# Tuning a nanobody against an electron transfer flavoprotein subunit

The target is an electron transfer flavoprotein subunit alpha/FixB family protein from Betaproteobacteria.

Target sequence, possibly a single domain: MKHILVIAKHNQAEALRVAAGLTLLNDAVRVIVPGPLAQTPAVTEQTEVLDFAEVPCEELADAPAPAAVIATAILESQVLYVI

Starting nanobody, numbered sequentially rather than by an antibody scheme: QVQLQESGGGLVQPGGSLRLSCAASGRTFNNFELGWFRQAPGKGREFVASIRWLSLITDYTDSVKGRFTISRDNAKNTMYLQMNNLKPEDTATYYCARNRIGRDSRSESDYIHWGQGTQVTVSS

Predicted structure:
């Protein structure tokens, strides 16, 4: 079991879709969204998929020190995707 | 499936303290935003406090700020609500639940996997 971090920086819908697909290999997948989650059908559909799959996902747009939170999450992970 | 169960309720005098626990089973409890809500007799269920899983950002309804503290212990799959300086108006059934991704921390309708509730009574 690998600990995989997906950072949804550039294309939220694709990042979330990739994260959902990565769970098929029985790895522990977590998602960070640095900016606000977009309220588009494509992104909303993927957050619903992640909720069903019980994949953690937290947006950090309103966090006071998002870089520190992201850095800690990276250090706890064995595989990193920035999409 | 996540299964949530509250405990720690009871009868306490005004000014007293209680600590509520929300224990979970399932594989993903400690990776979700969690919240406490309460319901007094004859009233709707209202937001009390929430805590995020990664950033640990907390939110509280105004009437409990400074008196209640929400926390979580991921190793024990348990969330806590420390309630100090309790008042008669805090009397309610307290429920824990998990929020969905990207939803309002205070919106009852966005929370799922509700526990059964624990009674808190503040009376002389």
């Amino acid at each position: 079991m690998k600990h995989i971090l997906v950072i949804a920086k550039h294309n939220q819908a694709e990042a979330l879709r990739v994260a959902a697909g990565l769970t098929l290999l029985n790895d522990a997948v977590r998602v960070i969204v640095p900016g606000p989650l977009a309220q588009t059908p494509a992104v909303t559909e993927q957050t619903e998929v992640l909720d069903f799959a019980e994949v953690p996902c937290e947006e950090l747009a309103d966090a006071p020190a998002p870089a520190a939170v992201i850095a800690t999450a990276i250090l706890e992970s064995q595989v990193l995707y920035v999409i | 499936q996540v299964q949530l169960q509250e405990s720690g309720g009871g009868l306490v005098q005004p000014g007293g303290s209680l600590r509520l626990s929300c224990a979970a089973s399932g594989r993903t409890f400690n990776n979700f935003e969690l919240g406490w809500f309460r319901q007094a007799p004859g009233k709707g269920r209202e937001f009390v406090a929430s805590i995020r899983w990664l950033s640990l950002i907390t939110d509280y309804t105004d009437s409990v700020k400074g008196r209640f503290t929400i926390s979580r212990d991921n190793a024990k799959n348990t969330m806590y609500l420390q309630m100090n300086n309790l008042k008669p108006e805090d009397t309610a059934t307290y429920y824990c639940a998990r929020n969905r991704i990207g939803r309002d921390s205070r919106s009852e309708s966005d929370y799922i996997h509700w526990g059964q509730g624990t009674q808190v009574t503040v009376s002389s």

Every structure and effect described here comes from a computed prediction of the interface, not from measurement.

## CDR1 and CDR3 side chains

The first design combines N30S in CDR1 with R100D in CDR3. It is predicted to grip the target less firmly than the starting nanobody, our initial baseline. Binder N30 has no stable contact and R100 only grazes target D51, yet the changed nanobody cannot be placed reliably. An aspartate near D51 could be repelled, although this pair cannot show which change is responsible.

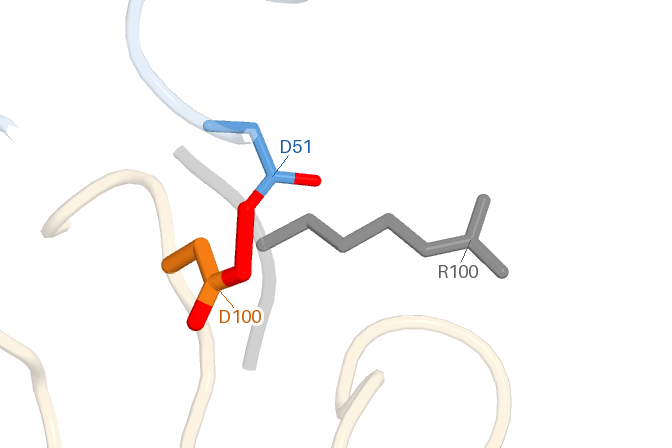
R100D beside target D51, with the old side chain in gray, the new one in orange and the target in blue. Here and below, any dashes link polar atoms that lie close in one sampled model; some don't hold up in repeat predictions, and the text doesn't count them.

## CDR2 position 54 and the CDR3 contacts

If L54A is made in CDR2, binding is likely to be better. The leucine rests against target I32 and V69. Alanine gives up those contacts but keeps the backbone hydrogen bond to target E58 and packs against that residue, while binder W53 gains a contact with target C57. The smaller side chain may let the loop settle against this target strand. L54A enters the baseline.

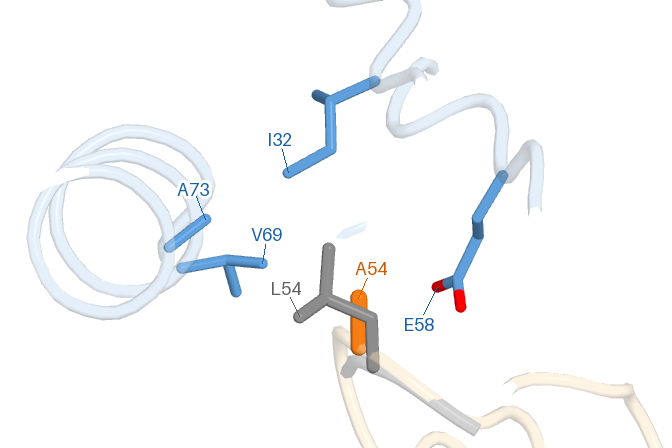
L54A among target I32, E58, V69 and A73.

According to the prediction, A54Y together with R98K in CDR3 makes the binder worse at holding the target. Tyrosine reaches target V69 and A73, but binder W53 loses target C57. Lysine preserves the salt bridge to target D51 without arginine's hydrogen bond to its backbone. Either renewed bulk or the missing bond could be responsible, and neither change is kept.

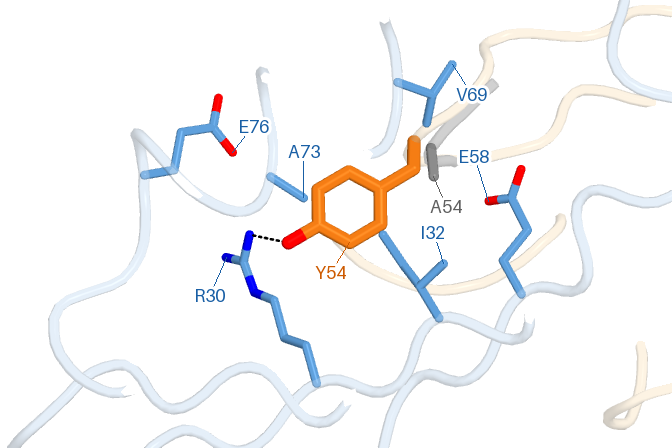
A54Y with target I32, E58, V69, A73 and E76 nearby.

Our model estimates that G102L in CDR3 leaves binding about the same. Glycine hardly meets the target, whereas leucine lies against target T47 and C57, and binder R98 gains a salt bridge to target E54. In exchange, binder I101 loses T47, and binder V2 and R98 each lose a hydrogen bond. The gains and losses seem to cancel, so the baseline keeps glycine.

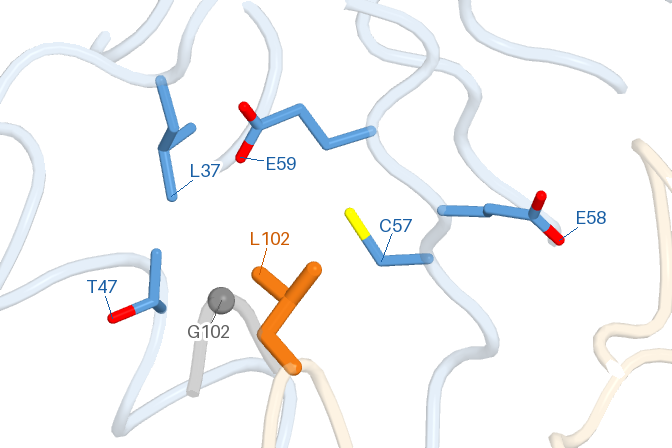
G102L near target L37, T47, C57 and E59.

## Around target E58 and D51

Pairing R52Y in CDR2 with I101S in CDR3 yields a binder expected to grip far less firmly than the baseline. Binder R52 lies along target E58 and forms a salt bridge with target D62, while binder I101 nestles among target T47, L50, D51 and C57. The changes remove a positive charge and a hydrophobic side chain at once, and no dependable binding arrangement emerges. Both are dropped.

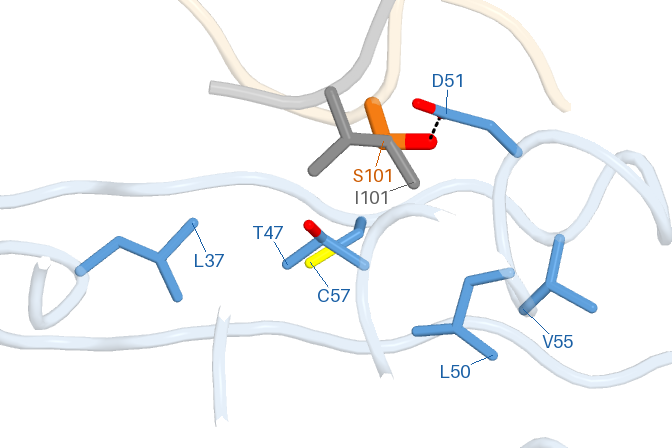
I101S among target T47, L50, D51 and C57.

With S55Y in CDR2, binding is likely to be far poorer. The serine hydrogen-bonds to target E58 through both its backbone and its side chain, whereas the tyrosine design finds no convincing position on the target. Tyrosine also has a hydroxyl, but carries it at the end of a large ring, probably too far out to do the same job. Serine stays.

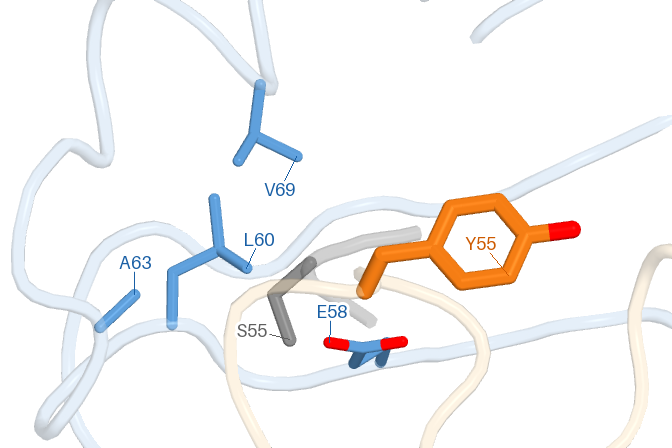
S55Y laid onto the earlier design's pose, with target E58, L60, A63 and V69.

The prediction is that R100H makes the binder worse at holding the target. Arginine leans on target D51 in the baseline. Histidine keeps that contact and adds a hydrogen bond, and binder F32 picks up target V55, so the contacts do not explain the decline. One possibility is that mostly neutral histidine lacks arginine's attraction to this acidic area. The change is set aside.

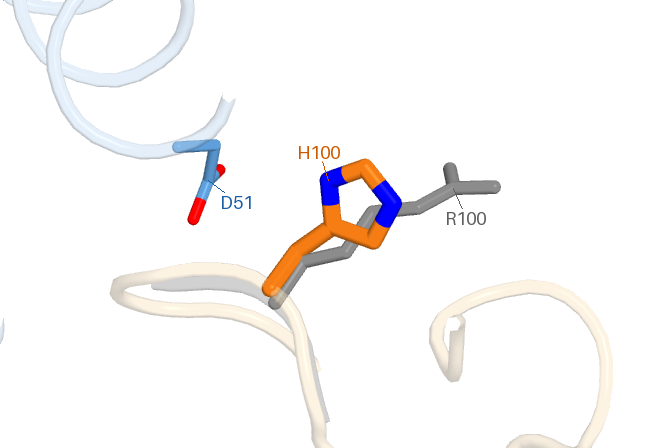
R100H next to target D51.

Our model estimates that R52Y alone greatly diminishes binding. Without the arginine that meets target E58 and D62, the nanobody's placement becomes uncertain. A rigid, neutral ring is plausibly a poor substitute for a flexible, positive chain beside two acids. R52Y is rejected, and since it is so damaging alone, its earlier pairing says little about I101S.

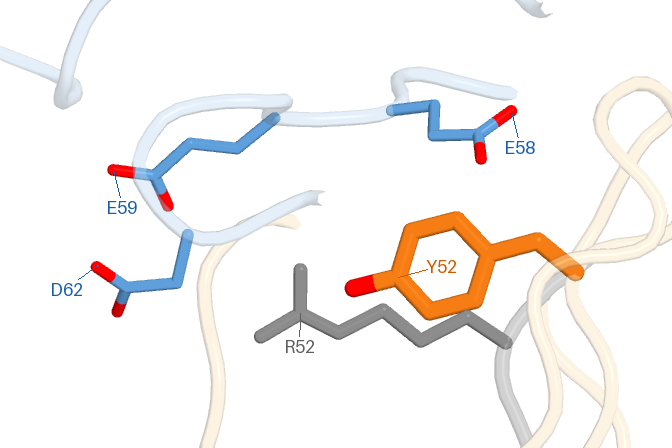
R52Y beside target E58, E59 and D62.

R100D on its own yields a binder predicted to grip far less firmly. Where arginine touched target D51, aspartate would bring two negative charges together, and no trustworthy complex results. The series suggests a charge preference, with positive arginine ahead of histidine and negative aspartate well behind. The baseline still carries only L54A.

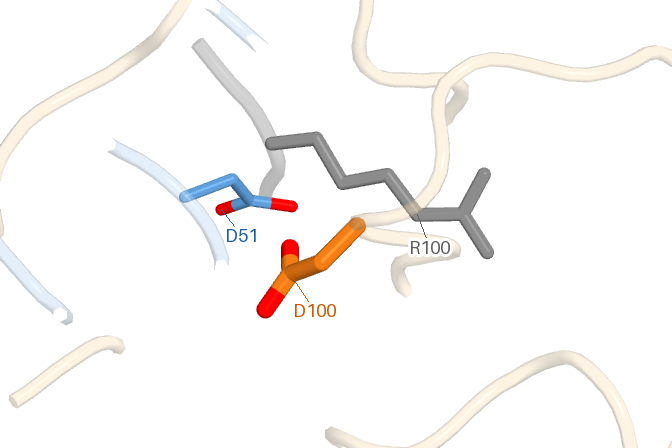
R100D next to target D51.

## Beside the target loop at A63 and P64

If I57E is made in CDR2, binding is likely to be comparable. Isoleucine touches target A63, and glutamate touches both A63 and P64. Binder Q1 and F29 gain contacts with target E54 and H3, respectively, while binder R52 loses its salt bridge to target D62. Position 57 appears tolerant, and that bridge may be dispensable when other contacts compensate. The change is not adopted.

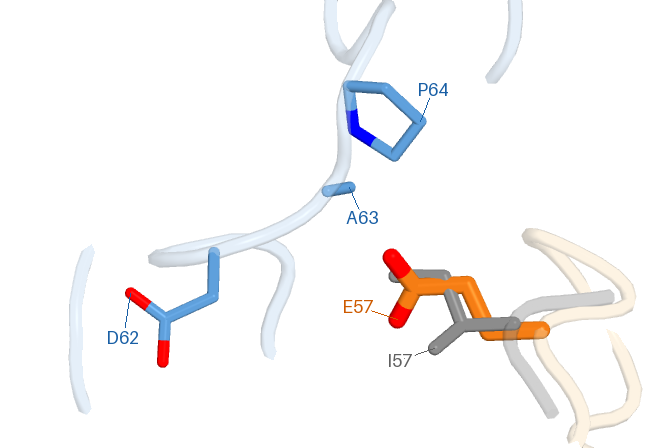
I57E alongside target D62, A63 and P64.

According to the prediction, I57V combined with N99R in CDR3 makes the binder better at holding the target. Valine covers target P64 as well as A63, and binder W53 gains target I32, although binder A54 and R100 stop packing against target E58 and D51. Neither residue at position 99 makes a lasting contact, but arginine might attract the acidic surface from a distance. The credit cannot be divided, and both changes join L54A in the baseline.

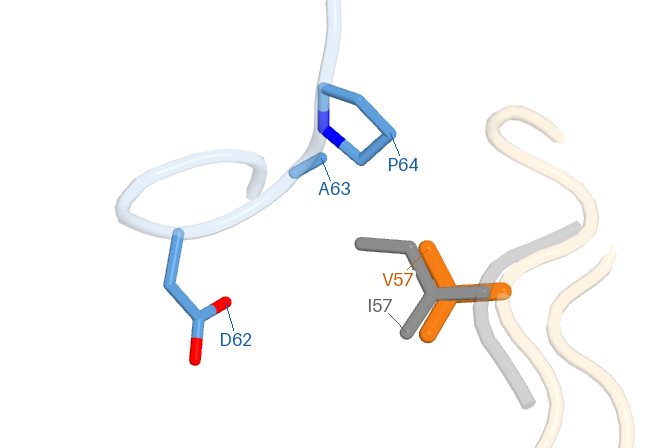
I57V alongside target D62, A63 and P64.

## CDR2 along the target strand

Our model estimates that S55H sharply diminishes binding. Histidine lies against target A63 and P64 and makes neither of serine's hydrogen bonds to target E58. Binder R52 also loses E58, and binder W53 loses target R30 and I32. As with tyrosine, a ring seems unable to replace the small hydrogen-bonding side chain, so serine remains.

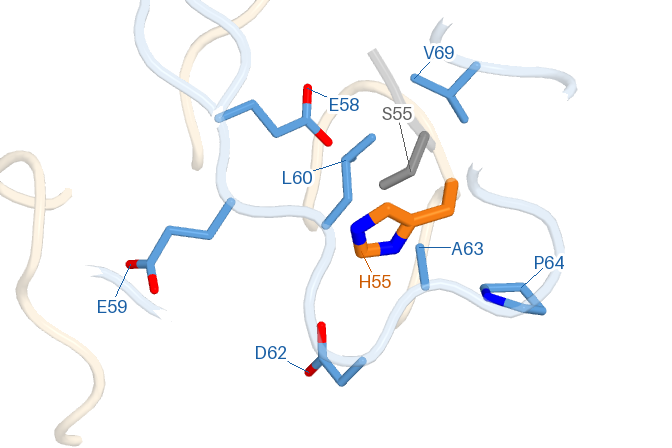
S55H with target E58, A63, P64 and their neighbours.

R52S with the reversion V57I yields a binder whose modelled grip is far weaker than the baseline's. The nanobody adopts a different pose. Its residue 52 leaves target E58, E59 and D62 to hydrogen-bond with target E76, and its residue 57 leaves target A63 and P64 to skim T72 and E76. Isoleucine suited the original pose in earlier designs, which makes R52S the likelier cause, though it is not tested alone. Neither is retained.

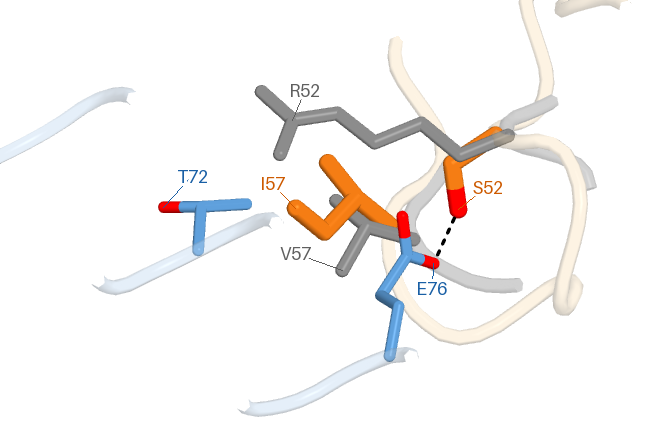
R52S and V57I near target T72 and E76, with the old binder laid onto the new pose.

If A54Y is made alone, binding is likely to be far poorer. Tyrosine keeps the backbone bond to target E58, packs against target V69 and A73, and hydrogen-bonds to target E76 and the A73 backbone. However, binder F32, W53 and V57 lose target P56, I32 and P64, respectively. A large residue here apparently makes its own contacts at the expense of the surrounding fit, so alanine stays.

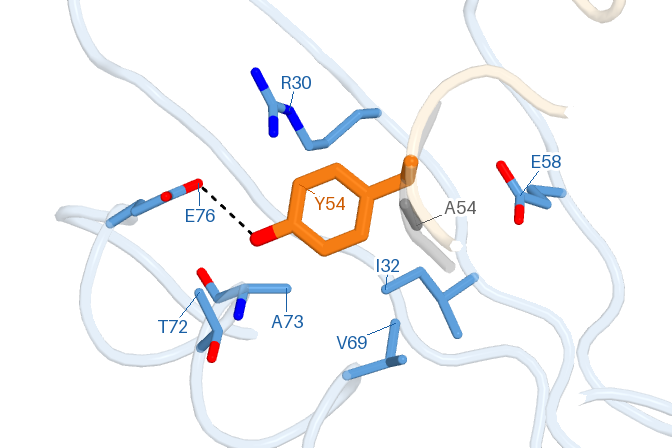
A54Y among target I32, E58, V69, A73 and E76.

By the prediction, W53H leaves the binder worse at holding the target. Tryptophan spreads across target R30, I32, P56, C57 and E58. Histidine retains the backbone bond to E58 and hydrogen-bonds to R30, but loses the broad packing. One polar contact probably cannot repay the surface covered by the larger ring, and the baseline keeps tryptophan.

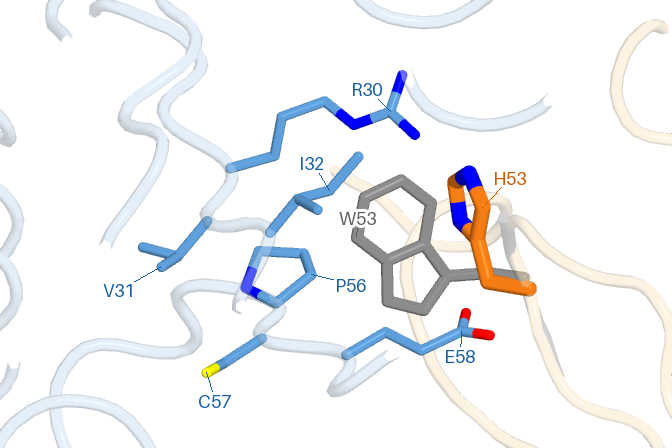
W53H facing target R30, I32, P56, C57 and E58.

## Between the target's helix and strand

Our model estimates that S55W with I101P greatly diminishes binding. No credible placement is found. Tryptophan removes the serine hydroxyl that bonds to target E58. Proline has less reach than isoleucine and lacks a backbone NH, which may cost both packing and the backbone bond to target D51. Either change could be enough, and both are discarded.

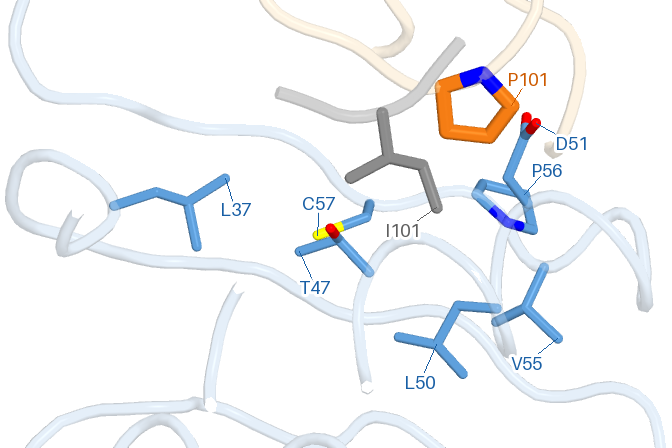
I101P among target T47, L50, D51 and C57.

I101K yields a binder computed to grip far less firmly. Isoleucine spans the target's helix, at T47, L50 and D51, and its strand, at C57. Lysine keeps only the C57 contact and loses the backbone bond to D51. Elsewhere, binder V2 and H113 let go of target E54, and binder W53 of target I32. This partly hydrophobic site seems to prefer a branched, nonpolar side chain, even with an acid nearby. Isoleucine stays.

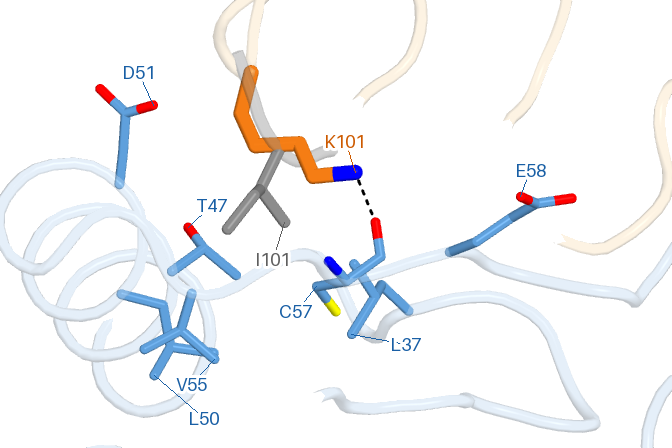
I101K surrounded by target L37, T47, L50, D51, V55 and C57.

## CDR1 near the target's N-terminus

If R27N is made in CDR1, binding is likely to be better. Arginine only brushes target M1, and asparagine just brushes M1 and A28. The larger difference is at binder F29, which gains packing against target I4 and V29 and a backbone hydrogen bond to target R30, while binder W53 loses target I32. The benefit is probably indirect, with asparagine letting CDR1 lie closer to the target's strands. R27N is kept.

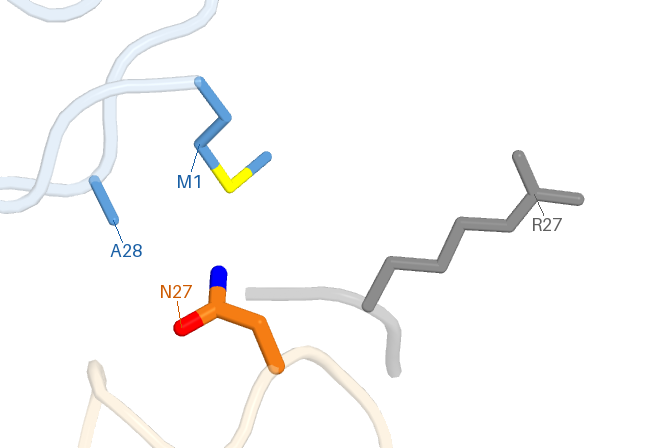
R27N near target M1 and A28.

## The whole interface

The best design carries R27N, L54A, I57V and N99R. It is predicted to bind far better than the starting nanobody, and its interface is modelled with confidence.

Final sequence: QVQLQESGGGLVQPGGSLRLSCAASGNTFNNFELGWFRQAPGKGREFVASIRWASLVTDYTDSVKGRFTISRDNAKNTMYLQMNNLKPEDTATYYCARRRIGRDSRSESDYIHWGQGTQVTVSS

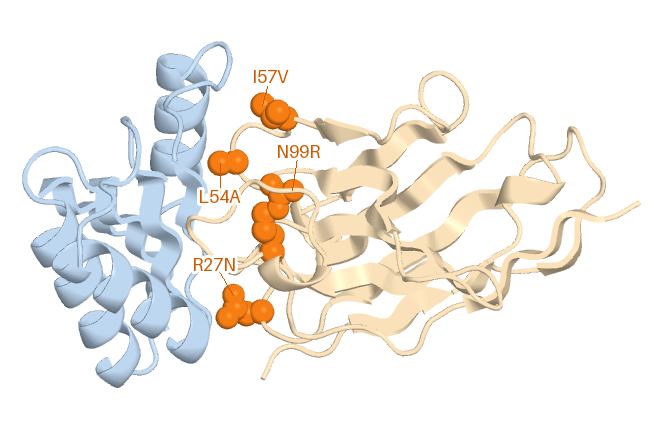
The final complex, with the target in pale blue, the binder in pale orange and the side chains that differ from the start as orange spheres.

The predictions favor a binder that holds CDR2 against the target strand at E58, with backbone hydrogen bonds from binder positions 53 to 55. That loop does best with arginine at 52, a broad aromatic tryptophan at 53, a small alanine at 54 and a short hydrogen-bonding serine at 55. Binder position 57 is more forgiving, with valine lying against target A63 and P64.

In CDR3, they favor hydrophobic I101 between the target's helix and strand, along with positive charge near target D51. Binder R98 supplies the salt bridge, and R100 outperforms both replacements despite making little contact. In CDR1, asparagine is preferred to arginine at 27, with F29 resting on the target's strands and F32 covering target E54 to P56.

The changes to avoid are bulk at binder positions 54 and 55, loss of arginine at 52, a smaller ring at 53, an acid at 100 and lysine at 101. Extra contacts at a changed residue are a poor guide on their own, because the predictions tend to favor side chains that also let their neighbours fit.